An antibody at this site had to meet two kinds of chemistry at once: oily leucine, proline and phenylalanine side chains, and the charged glutamates and lysines among them. Covering the first without stranding the second was the problem posed by the target, an Lrp/AsnC family transcriptional regulator from Thermococcus sp. MV5. All structures and binding outcomes here were computed, and none was measured.

Target sequence: MKAILLIWNVKTTVLEKLPFEGSLAYGEYDFIASLEFHSVAELENLKKSLYKLIGIGNFVIYVVRYSKIQPK

Starting antibody Fv: VH: QVQLVESGGGVVKPGGSLRVSCVVSGFFFSDFAMHWVRQAPGKGLEWVSSISSSGRNTNYAESVKGRFTISRDNAKNSLYLQMNSLRAEDTAVYYCARIDMFLGNSDDDSPWGQGTLVTVSS VL: QAVVTQPPSVSGAPGQRVIISCTGSGSDLGDDDFVHWYQQLPGTAPKLLIYGNDDRPSGVPDRFSGSKSGTSASLAITGLQAEDEADYYCQSLKTRYYIVFGGGTKLTVL

Computed backbone of the complex, before any changes:
């Protein structure tokens, strides 16, 4: 499974504690990372850790859905 | 299940070189920063080196800086420590570890390997 | 080199409560830093006991608890058991690339 992590309004000192690499961004979000997981259970456990580190309301995670795009 | 398995330890003379390796399974290795920690016989734990998930960023303890090189191969789920100009004080068990705020998700998982012994002896 | 200080040893009788302290400067163990605790049984690799100051991994009994206030952290063990005799390490997580271990504490069960 693949997910996109988006973070905003978080101090650089907190971002330095993330084990993930990502990109600083201009716009609505300050930090963007792409993450991979084996299961939904693994993702839910990572969300618990993010809540402790970042706080509620300062991140969102989107699970990437795969769709086939057919050329015409 | 998370497993970290170190290898490559052995006996080497002062001034020599040795490379230790760690093979990782049970999580997406390429997502996480990784660490080497060592423990000299009868002594405490000492952080040695860390590497970013991509391998682009590294950091070292002052005692090993310039002599040791951490690297990783994400395609092989492997972490490496190249140790050059070895000294007697480098004698230790070397542990591969994941140290972060995202641990503790399973009671069967260990974020540390069992270690590999490096002995620097004349 | 960064220094995080633990008492070299503590002891307690079975069933008692013991506390192991972990202290540092603001640069070694600051308000924004997190503390992990590890248990190391003789002849084994360290095992994660507490992470993020006060969280227990799955499978760690609730008689182990952690806390942190300012530049000081503590591991409390209640209902002390013979198998708790081990070395205990605190570890400051400052950044993903900078980790500081305490000197370790030998716990003796009397």
């Amino acid at each position: 499974m693949k997910a996109i992590l988006l973070i905003w309004n978080v101090k650089t000192t907190v971002l330095e504690k993330l084990p993930f690499e990502g990109s600083l961004a201009y716009g609505e979000y300050d930090f963007i990372a792409s993450l991979e997981f084996h299961s939904v259970a693994e993702l839910e456990n990572l969300k618990k850790s993010l809540y402790k580190l970042i706080g509620i309301g300062n991140f969102v995670i989107y699970v990437v859905r795969y769709s086939k795009i057919q050329p015409k | 299940q998370v497993q970290l398995v170190e290898s490559g330890g052995g006996v080497v003379k002062p001034g020599g070189s040795l490379r230790v390796s760690c093979v990782v399974s049970g999580f997406f290795f390429s997502d996480f920063a990784m660490h080497w920690v060592r423990q000299a016989p009868g002594k405490g734990l000492e952080w040695v080196s860390s590497i970013s998930s991509s391998g682009r960023n590294t950091n070292y303890a002052e005692s090993v800086k310039g002599r040791f090189t951490i690297s990783r191969d994400n395609a092989k789920n492997s972490l490496y420590l190249q140790m050059n100009s070895l000294r007697a004080e480098d004698t230790a068990v070397y542990y591969c570890a994941r140290i972060d705020m995202f641990l503790g998700n399973s009671d069967d998982d260990s974020p540390w390997g069992q270690g590999t012994l490096v002995t620097v002896s004349s | 080199q960064a220094v995080v200080t633990q008492p070299p040893s503590v002891s307690g009788a079975p069933g008692q409560r013991v506390i192991i302290s972990c202290t540092g400067s603001g640069s070694d163990l600051g308000d924004d830093d997190f503390v992990h605790w590890y248990q190391q049984l003789p002849g084994t690799a360290p095992k994660l006991l507490i992470y993020g100051n006060d969280d227990r991994p799955s499978g760690v009994p609730d008689r182990f608890s952690g806390s942190k206030s300012g530049t000081s952290a503590s591991l409390a063990i209640t209902g002390l058991q013979a198998e708790d005799e081990a070395d205990y390490y605190c570890q400051s997580l400052k950044t993903r690339y900078y980790i500081v271990f305490g000197g370790g504490t030998k716990l003796t069960v009397l």

Residues are numbered sequentially along each chain, not by an antibody numbering scheme. Each round was compared with the baseline, the best design up to that point.

In the starting model, heavy CDR3 lay against the target's Leu18–Phe20 loop and the helix bearing Leu46 and Leu50. Heavy CDR1 met the strand around target Glu36, heavy CDR2 serines hydrogen-bonded to target Glu21, and the light chain faced target Glu16, Lys17 and Lys52.

The first round changed heavy asparagine 57 to alanine and heavy phenylalanine 102 to glycine. Asn57 had only grazed target Glu21, whereas Phe102 had nestled among target Leu18, Pro19, Phe20, Leu46, Ser49 and Leu50. The pair was predicted to impair binding, and no reliable complex emerged. Stripping the ring from that largely hydrophobic patch was the likelier cause, though neither substitution was tested alone.

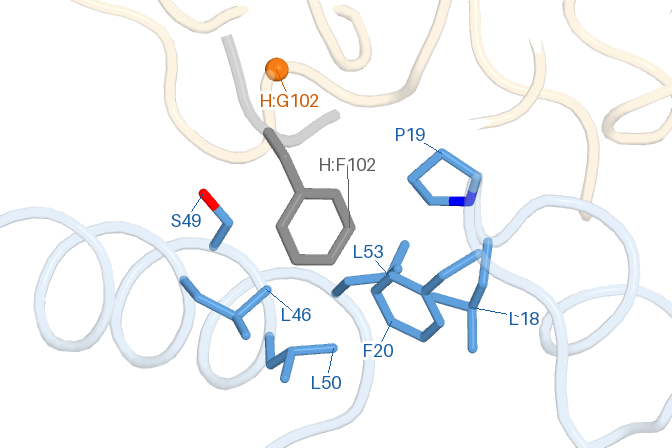
Heavy phenylalanine 102 to glycine near target Leu18, Pro19, Phe20, Leu46 and Leu50, with the old side chain gray, the new one orange and target residues blue. The close-ups each come from a single predicted structure, whose polar contacts are dashed; the text goes by what most predictions agree on, which may be fewer bonds.

Next came heavy alanine 33 to glycine with light tyrosine 97 to phenylalanine. Ala33 had shared a backbone hydrogen bond with target Pro19, and Tyr97 had brushed target Glu21. These substitutions were predicted to be damaging. Gly33 kept the bond, but Phe97 found no steady partner, and light Arg96 lost contacts with target Leu15 and Glu16. Removing a methyl and a hydroxyl may have loosened the neighboring loops.

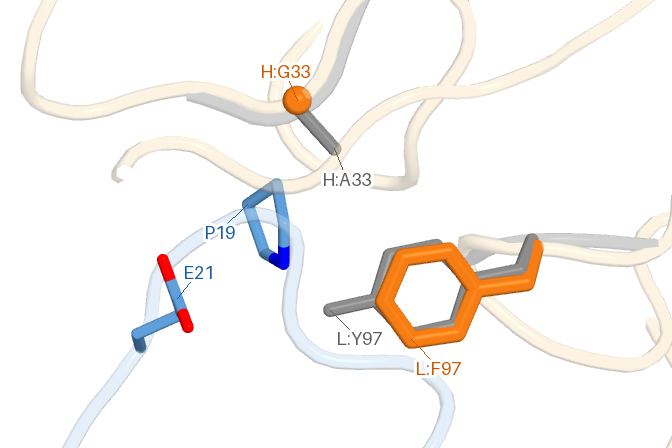
Heavy alanine 33 to glycine and light tyrosine 97 to phenylalanine, with target Pro19 and Glu21.

Round three combined heavy phenylalanine 32 to tyrosine with heavy alanine 33 to leucine, both at positions that had touched target Pro19. The combination was predicted to impair binding. Leu33 leaned on the proline without the backbone bond, Tyr32 merely skimmed target Glu42, and the antibody shifted. Hydrogen bonds formed elsewhere, but heavy Phe28 and Asp31 lost contacts along the target strand, suggesting that the added bulk had displaced CDR1.

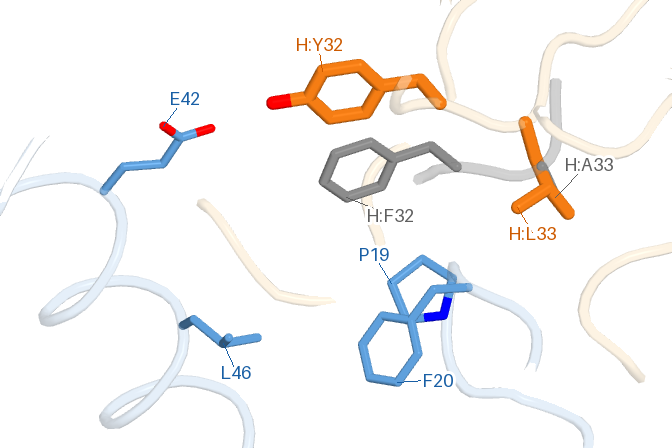
Heavy phenylalanine 32 to tyrosine and alanine 33 to leucine, with target Pro19, Phe20, Glu42 and Leu46.

Heavy glycine 26 to histidine and heavy phenylalanine 27 to leucine followed. Gly26 had made no steady contact, and Phe27 had only fleetingly met target His38 and Glu42. The round was predicted to be damaging, and the antibody could not be placed with confidence. Such sparse contacts did not explain this; perhaps the original residues supported the shape of CDR1.

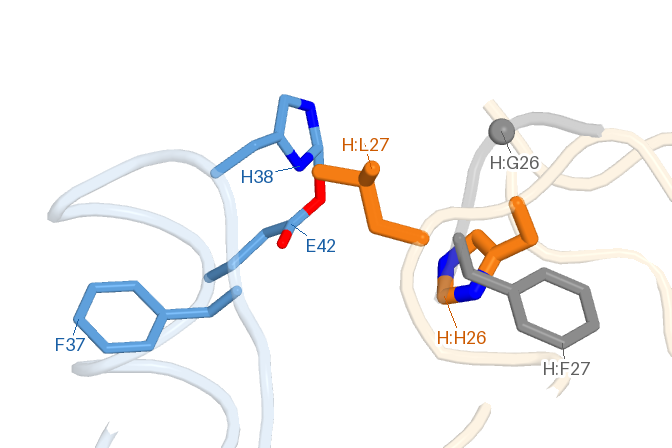
Heavy glycine 26 to histidine and phenylalanine 27 to leucine, with target Phe37, His38 and Glu42.

Round five made one substitution, heavy phenylalanine 28 to aspartate. The ring had rested against target Glu36, Phe37 and His38. This was predicted to impair binding severely, leaving no trustworthy model of the complex. Aspartate probably failed to replace the broad nonpolar surface while also bringing a negative charge near Glu36.

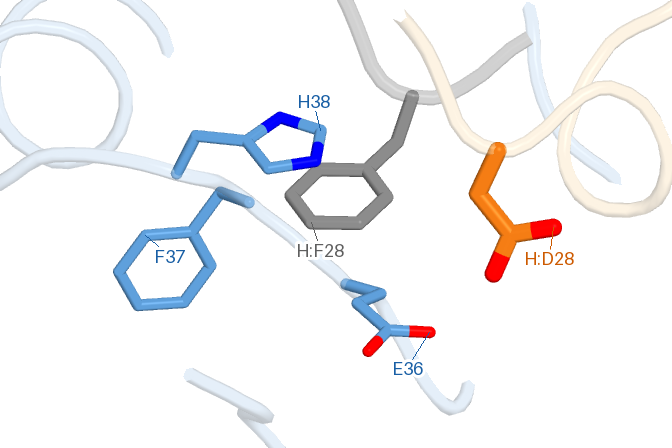
Heavy phenylalanine 28 to aspartate, with target Glu36, Phe37 and His38.

Heavy phenylalanine 102 to tyrosine was then paired with light aspartate 32 to glutamine. Phe102 had occupied the hydrophobic patch, and the backbone of Asp32 had hydrogen-bonded to target Lys17. The pair was predicted to be highly damaging, with no dependable binding arrangement. A hydroxyl is costly to bury among leucines, but losing an acid near the lysine could also have contributed.

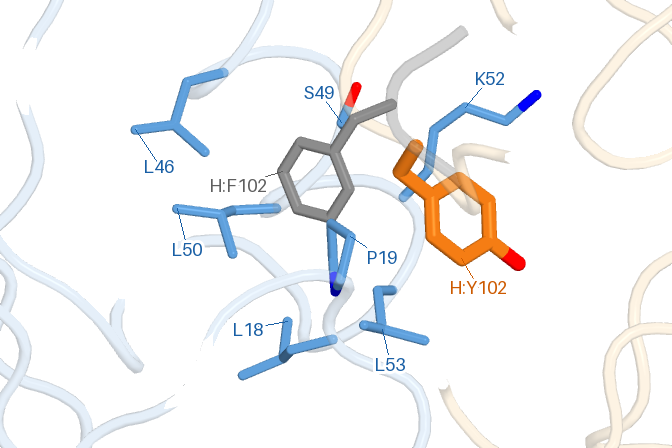
Heavy phenylalanine 102 to tyrosine, with target Leu18, Pro19, Leu46, Leu50 and Leu53.

Round seven changed light lysine 94 to glutamate, at a residue whose backbone had hydrogen-bonded to target Lys17. The charge reversal was predicted to impair binding greatly, and the complex became uncertain. A backbone contact alone could not account for that. Glutamate may have been repelled by target Glu16 or by the acidic light CDR1.

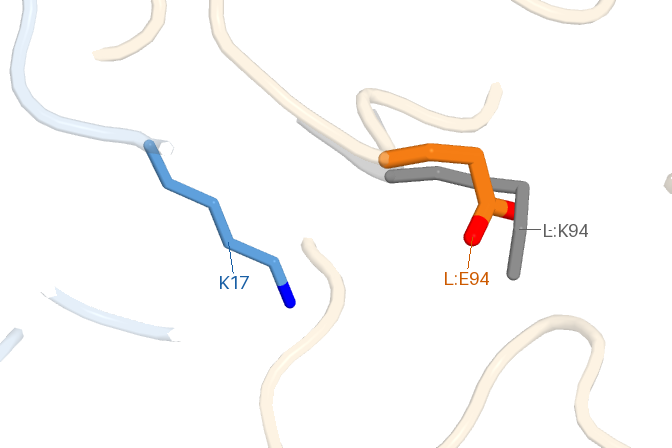
Light lysine 94 to glutamate, with target Lys17.

In round eight, heavy aspartate 31 to glutamine altered a residue that had lain against target Leu35 and Glu36 and hydrogen-bonded to the latter's backbone. The substitution was predicted to improve binding and entered the baseline. Gln31 kept those contacts. Elsewhere, heavy Ala33 settled against target Pro19, light Phe34 reached target Lys52, and light Asp55 gained a salt bridge to target Lys48, while heavy Ser52 eased away from target Glu21. A neutral amide plausibly preserved hydrogen bonding while relieving repulsion from Glu36.

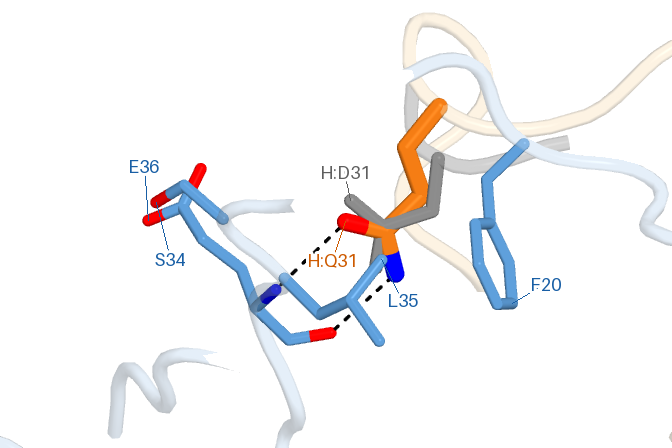
Heavy aspartate 31 to glutamine, with target Ser34, Leu35 and Glu36.

Heavy isoleucine 99 to leucine came next, with light aspartate 55 to serine. Ile99 had no steady target contact, while Asp55 had formed salt bridges with target Lys48 and Lys52. Together they were predicted to be advantageous, and both were carried forward. Leu99 still had no steady partner, and Ser55 hydrogen-bonded to Lys52. Light Asp32 gained a bond to target Thr13, while light Arg96 lost some contacts. These changes offered no clear explanation, although exposed salt bridges often contribute little because water competes for both charges.

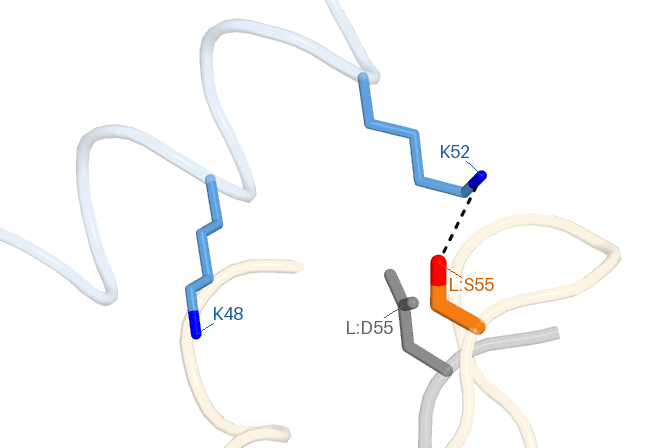
Light aspartate 55 to serine, with target Lys48 and Lys52.

Round ten introduced heavy glycine 104 to leucine and light arginine 96 to tryptophan. Gly104 had not engaged the target steadily. Arg96 had hydrogen-bonded to the backbone of target Leu15, Glu16 and Leu18 and lain against the latter two. The pair was predicted to improve binding markedly and became part of the baseline. Leu104 now covered target Glu42, Asn45 and Leu46. Trp96 retained the backbone bond and close contact with Glu16, to which light Tyr97 gained a hydrogen bond, while the bond from light Asp32 to target Thr13 disappeared. Burying more of the helix was a plausible source of the gain, but the credit could not be divided.

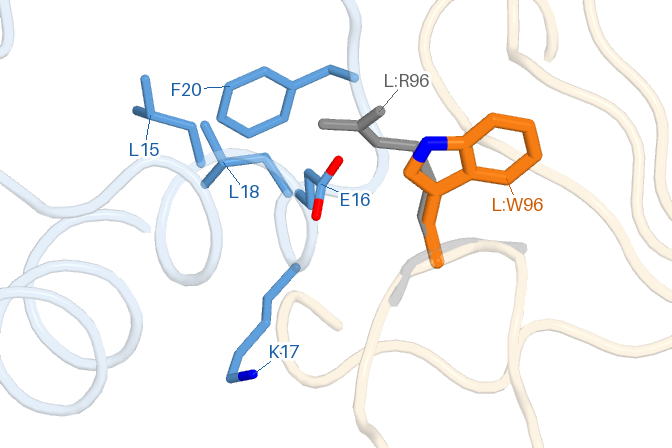
Light arginine 96 to tryptophan, with target Leu15, Glu16, Lys17 and Leu18.

The following round joined heavy alanine 33 to tryptophan with heavy phenylalanine 102 to tyrosine. Ala33 had held target Pro19 through both backbone and side chain, and Phe102's patch now extended to target Leu53. This was predicted to be severely damaging. Trp33 kept the proline contacts, but Tyr102 engaged only target Ser49, and heavy Met101 lost its hold on the helix. The retreat from the patch suggested that it disfavored a hydroxyl, although the bulky tryptophan may have shared the blame.

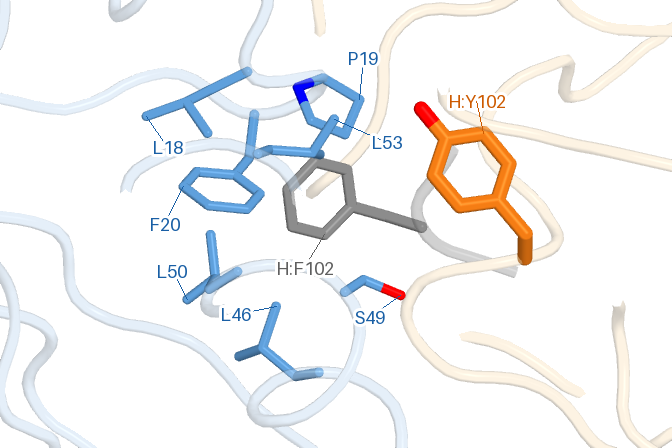
Heavy phenylalanine 102 to tyrosine, with target Leu18, Pro19, Phe20, Leu46, Ser49 and Leu50.

Round twelve tried heavy phenylalanine 32 to isoleucine and heavy asparagine 105 to tyrosine. Phe32 had touched target Pro19, and Asn105 had hydrogen-bonded to target Glu42. The pair was predicted to be tolerated, with no clear gain, so the baseline stood. Ile32 still met the proline, Tyr105 only grazed Glu42, and heavy CDR3 traded some contacts for others. An aliphatic side chain apparently could cover Pro19 too.

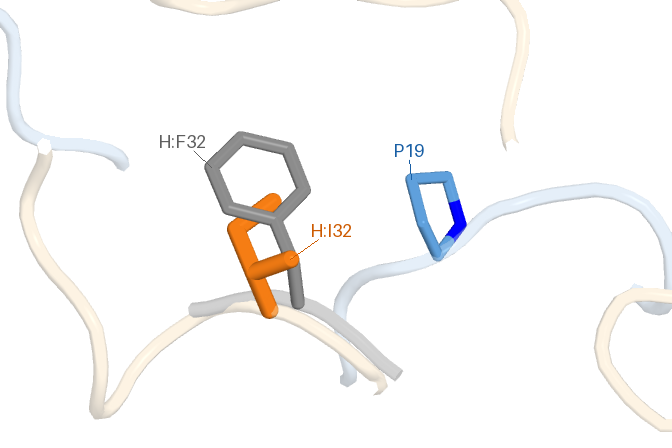
Heavy phenylalanine 32 to isoleucine, with target Pro19.

Light aspartate 33 to leucine was then combined with light threonine 95 to arginine. Asp33 had formed a salt bridge with target Lys17, and Thr95 had rested against target Glu16. These substitutions were predicted to impair binding sharply. Arg95 gained a salt bridge to Glu16, but Leu33 scarcely reached Lys17, and light Tyr97 lost its bond to Glu16. The new ion pair seemingly could not make up for those losses.

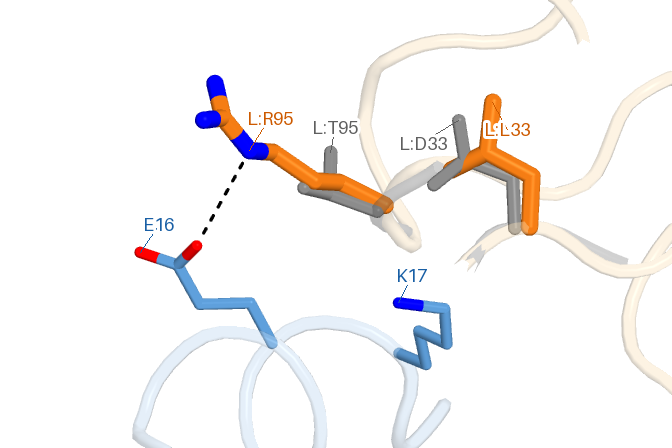
Light aspartate 33 to leucine and threonine 95 to arginine, with target Glu16 and Lys17.

Round fourteen changed only heavy alanine 33 to valine, again at the contact with target Pro19. It was predicted to be tolerated, without enough benefit to be kept. Val33 preserved the backbone bond and side-chain contact, and heavy Ser52 gained a hydrogen bond to target Glu21. There appeared to be room for a modestly larger residue.

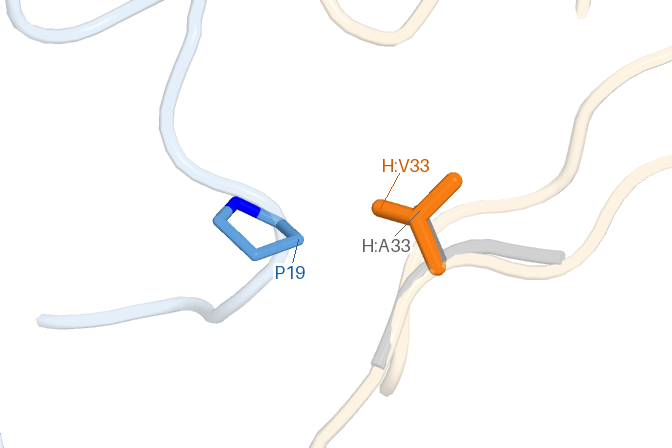
Heavy alanine 33 to valine, with target Pro19.

Heavy aspartate 100 to isoleucine accompanied light aspartate 32 to leucine in the next round. Asp100 had lain against target Pro19, while Asp32 had a salt bridge to target Lys11 and a backbone bond to target Lys17. The pair was predicted to be very damaging and yielded no credible complex. Losing the salt bridge may have mattered, as may an unseen role for Asp100 in shaping its loop.

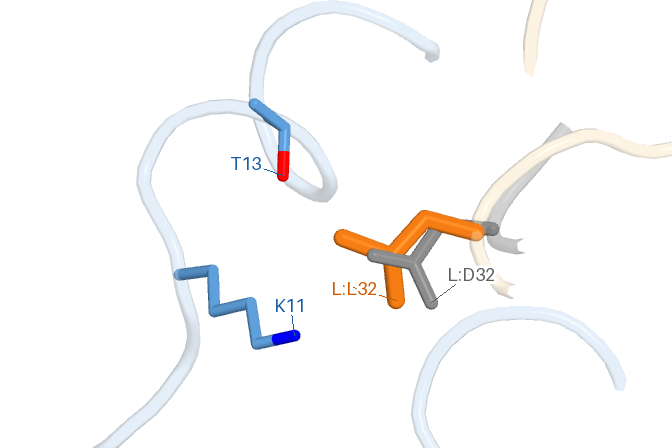
Light aspartate 32 to leucine, overlaid on the baseline's pose, with target Lys11 and Thr13.

Round sixteen paired heavy aspartate 100 to tyrosine with heavy asparagine 105 to glutamate. The old residues had touched target Pro19 and hydrogen-bonded to target Glu42, respectively. The variant was predicted to impair binding heavily, and its placement was unresolved. Since tyrosine at 105 had been tolerated, repulsion between Glu105 and Glu42 seemed a better explanation than the lost bond, though replacing Asp100 could equally have been responsible.

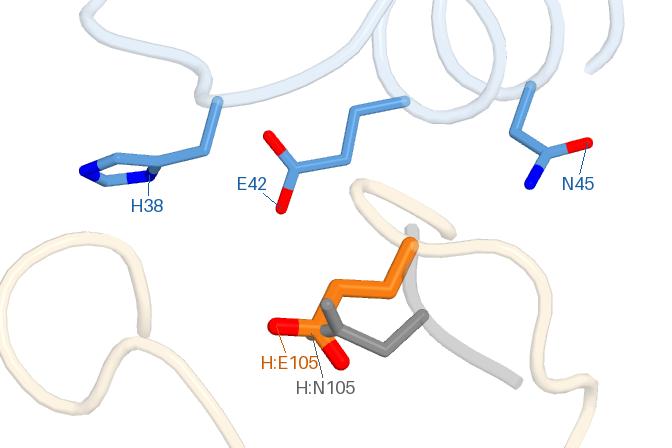
Heavy asparagine 105 to glutamate, with target His38, Glu42 and Asn45.

The best design was the baseline established in round ten, carrying heavy Gln31, Leu99 and Leu104 and light Ser55 and Trp96. Its interface was modelled confidently, and it was predicted to bind far better than the starting antibody.

Final antibody Fv: VH: QVQLVESGGGVVKPGGSLRVSCVVSGFFFSQFAMHWVRQAPGKGLEWVSSISSSGRNTNYAESVKGRFTISRDNAKNSLYLQMNSLRAEDTAVYYCARLDMFLLNSDDDSPWGQGTLVTVSS VL: QAVVTQPPSVSGAPGQRVIISCTGSGSDLGDDDFVHWYQQLPGTAPKLLIYGNDSRPSGVPDRFSGSKSGTSASLAITGLQAEDEADYYCQSLKTWYYIVFGGGTKLTVL

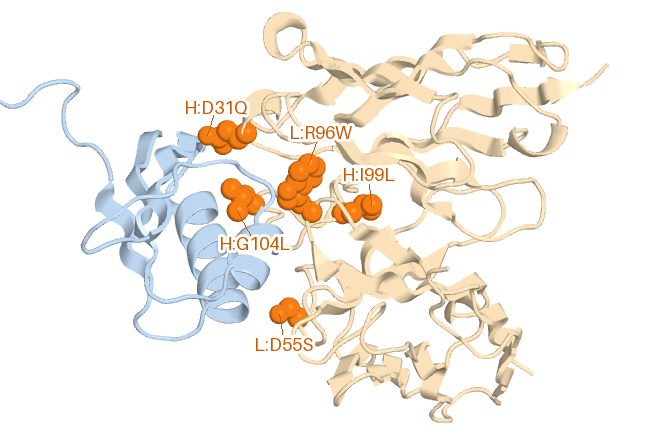
The whole final complex, with the target pale blue, the antibody pale orange and side chains that differ from the start as orange spheres.

For this target, the predictions favored a nonpolar core: phenylalanine at heavy 102 in the patch between the Pro19 loop and the helix, and phenylalanine at heavy 28 against the strand. Beside target Pro19, they favored alanine or valine at heavy 33 and allowed phenylalanine or isoleucine at heavy 32. Leucine at heavy 104, over the helix, and tryptophan at light 96, against target Glu16, were favored as a pair.

At the polar rim, the predictions favored neutral glutamine at heavy 31 and retaining the aspartates at light 32 and 33, facing target Lys11 and Lys17. Serine sufficed at light 55, and heavy Ser53 and Ser54 held target Glu21 in the best model. The clearest things to avoid were acids at heavy 28, heavy 31 and light 94. On the weaker evidence of paired substitutions, the predictions also argued against glycine or tyrosine at heavy 102, glycine or large residues at heavy 33, glutamate at heavy 105, and replacing heavy Gly26, Phe27 or Asp100.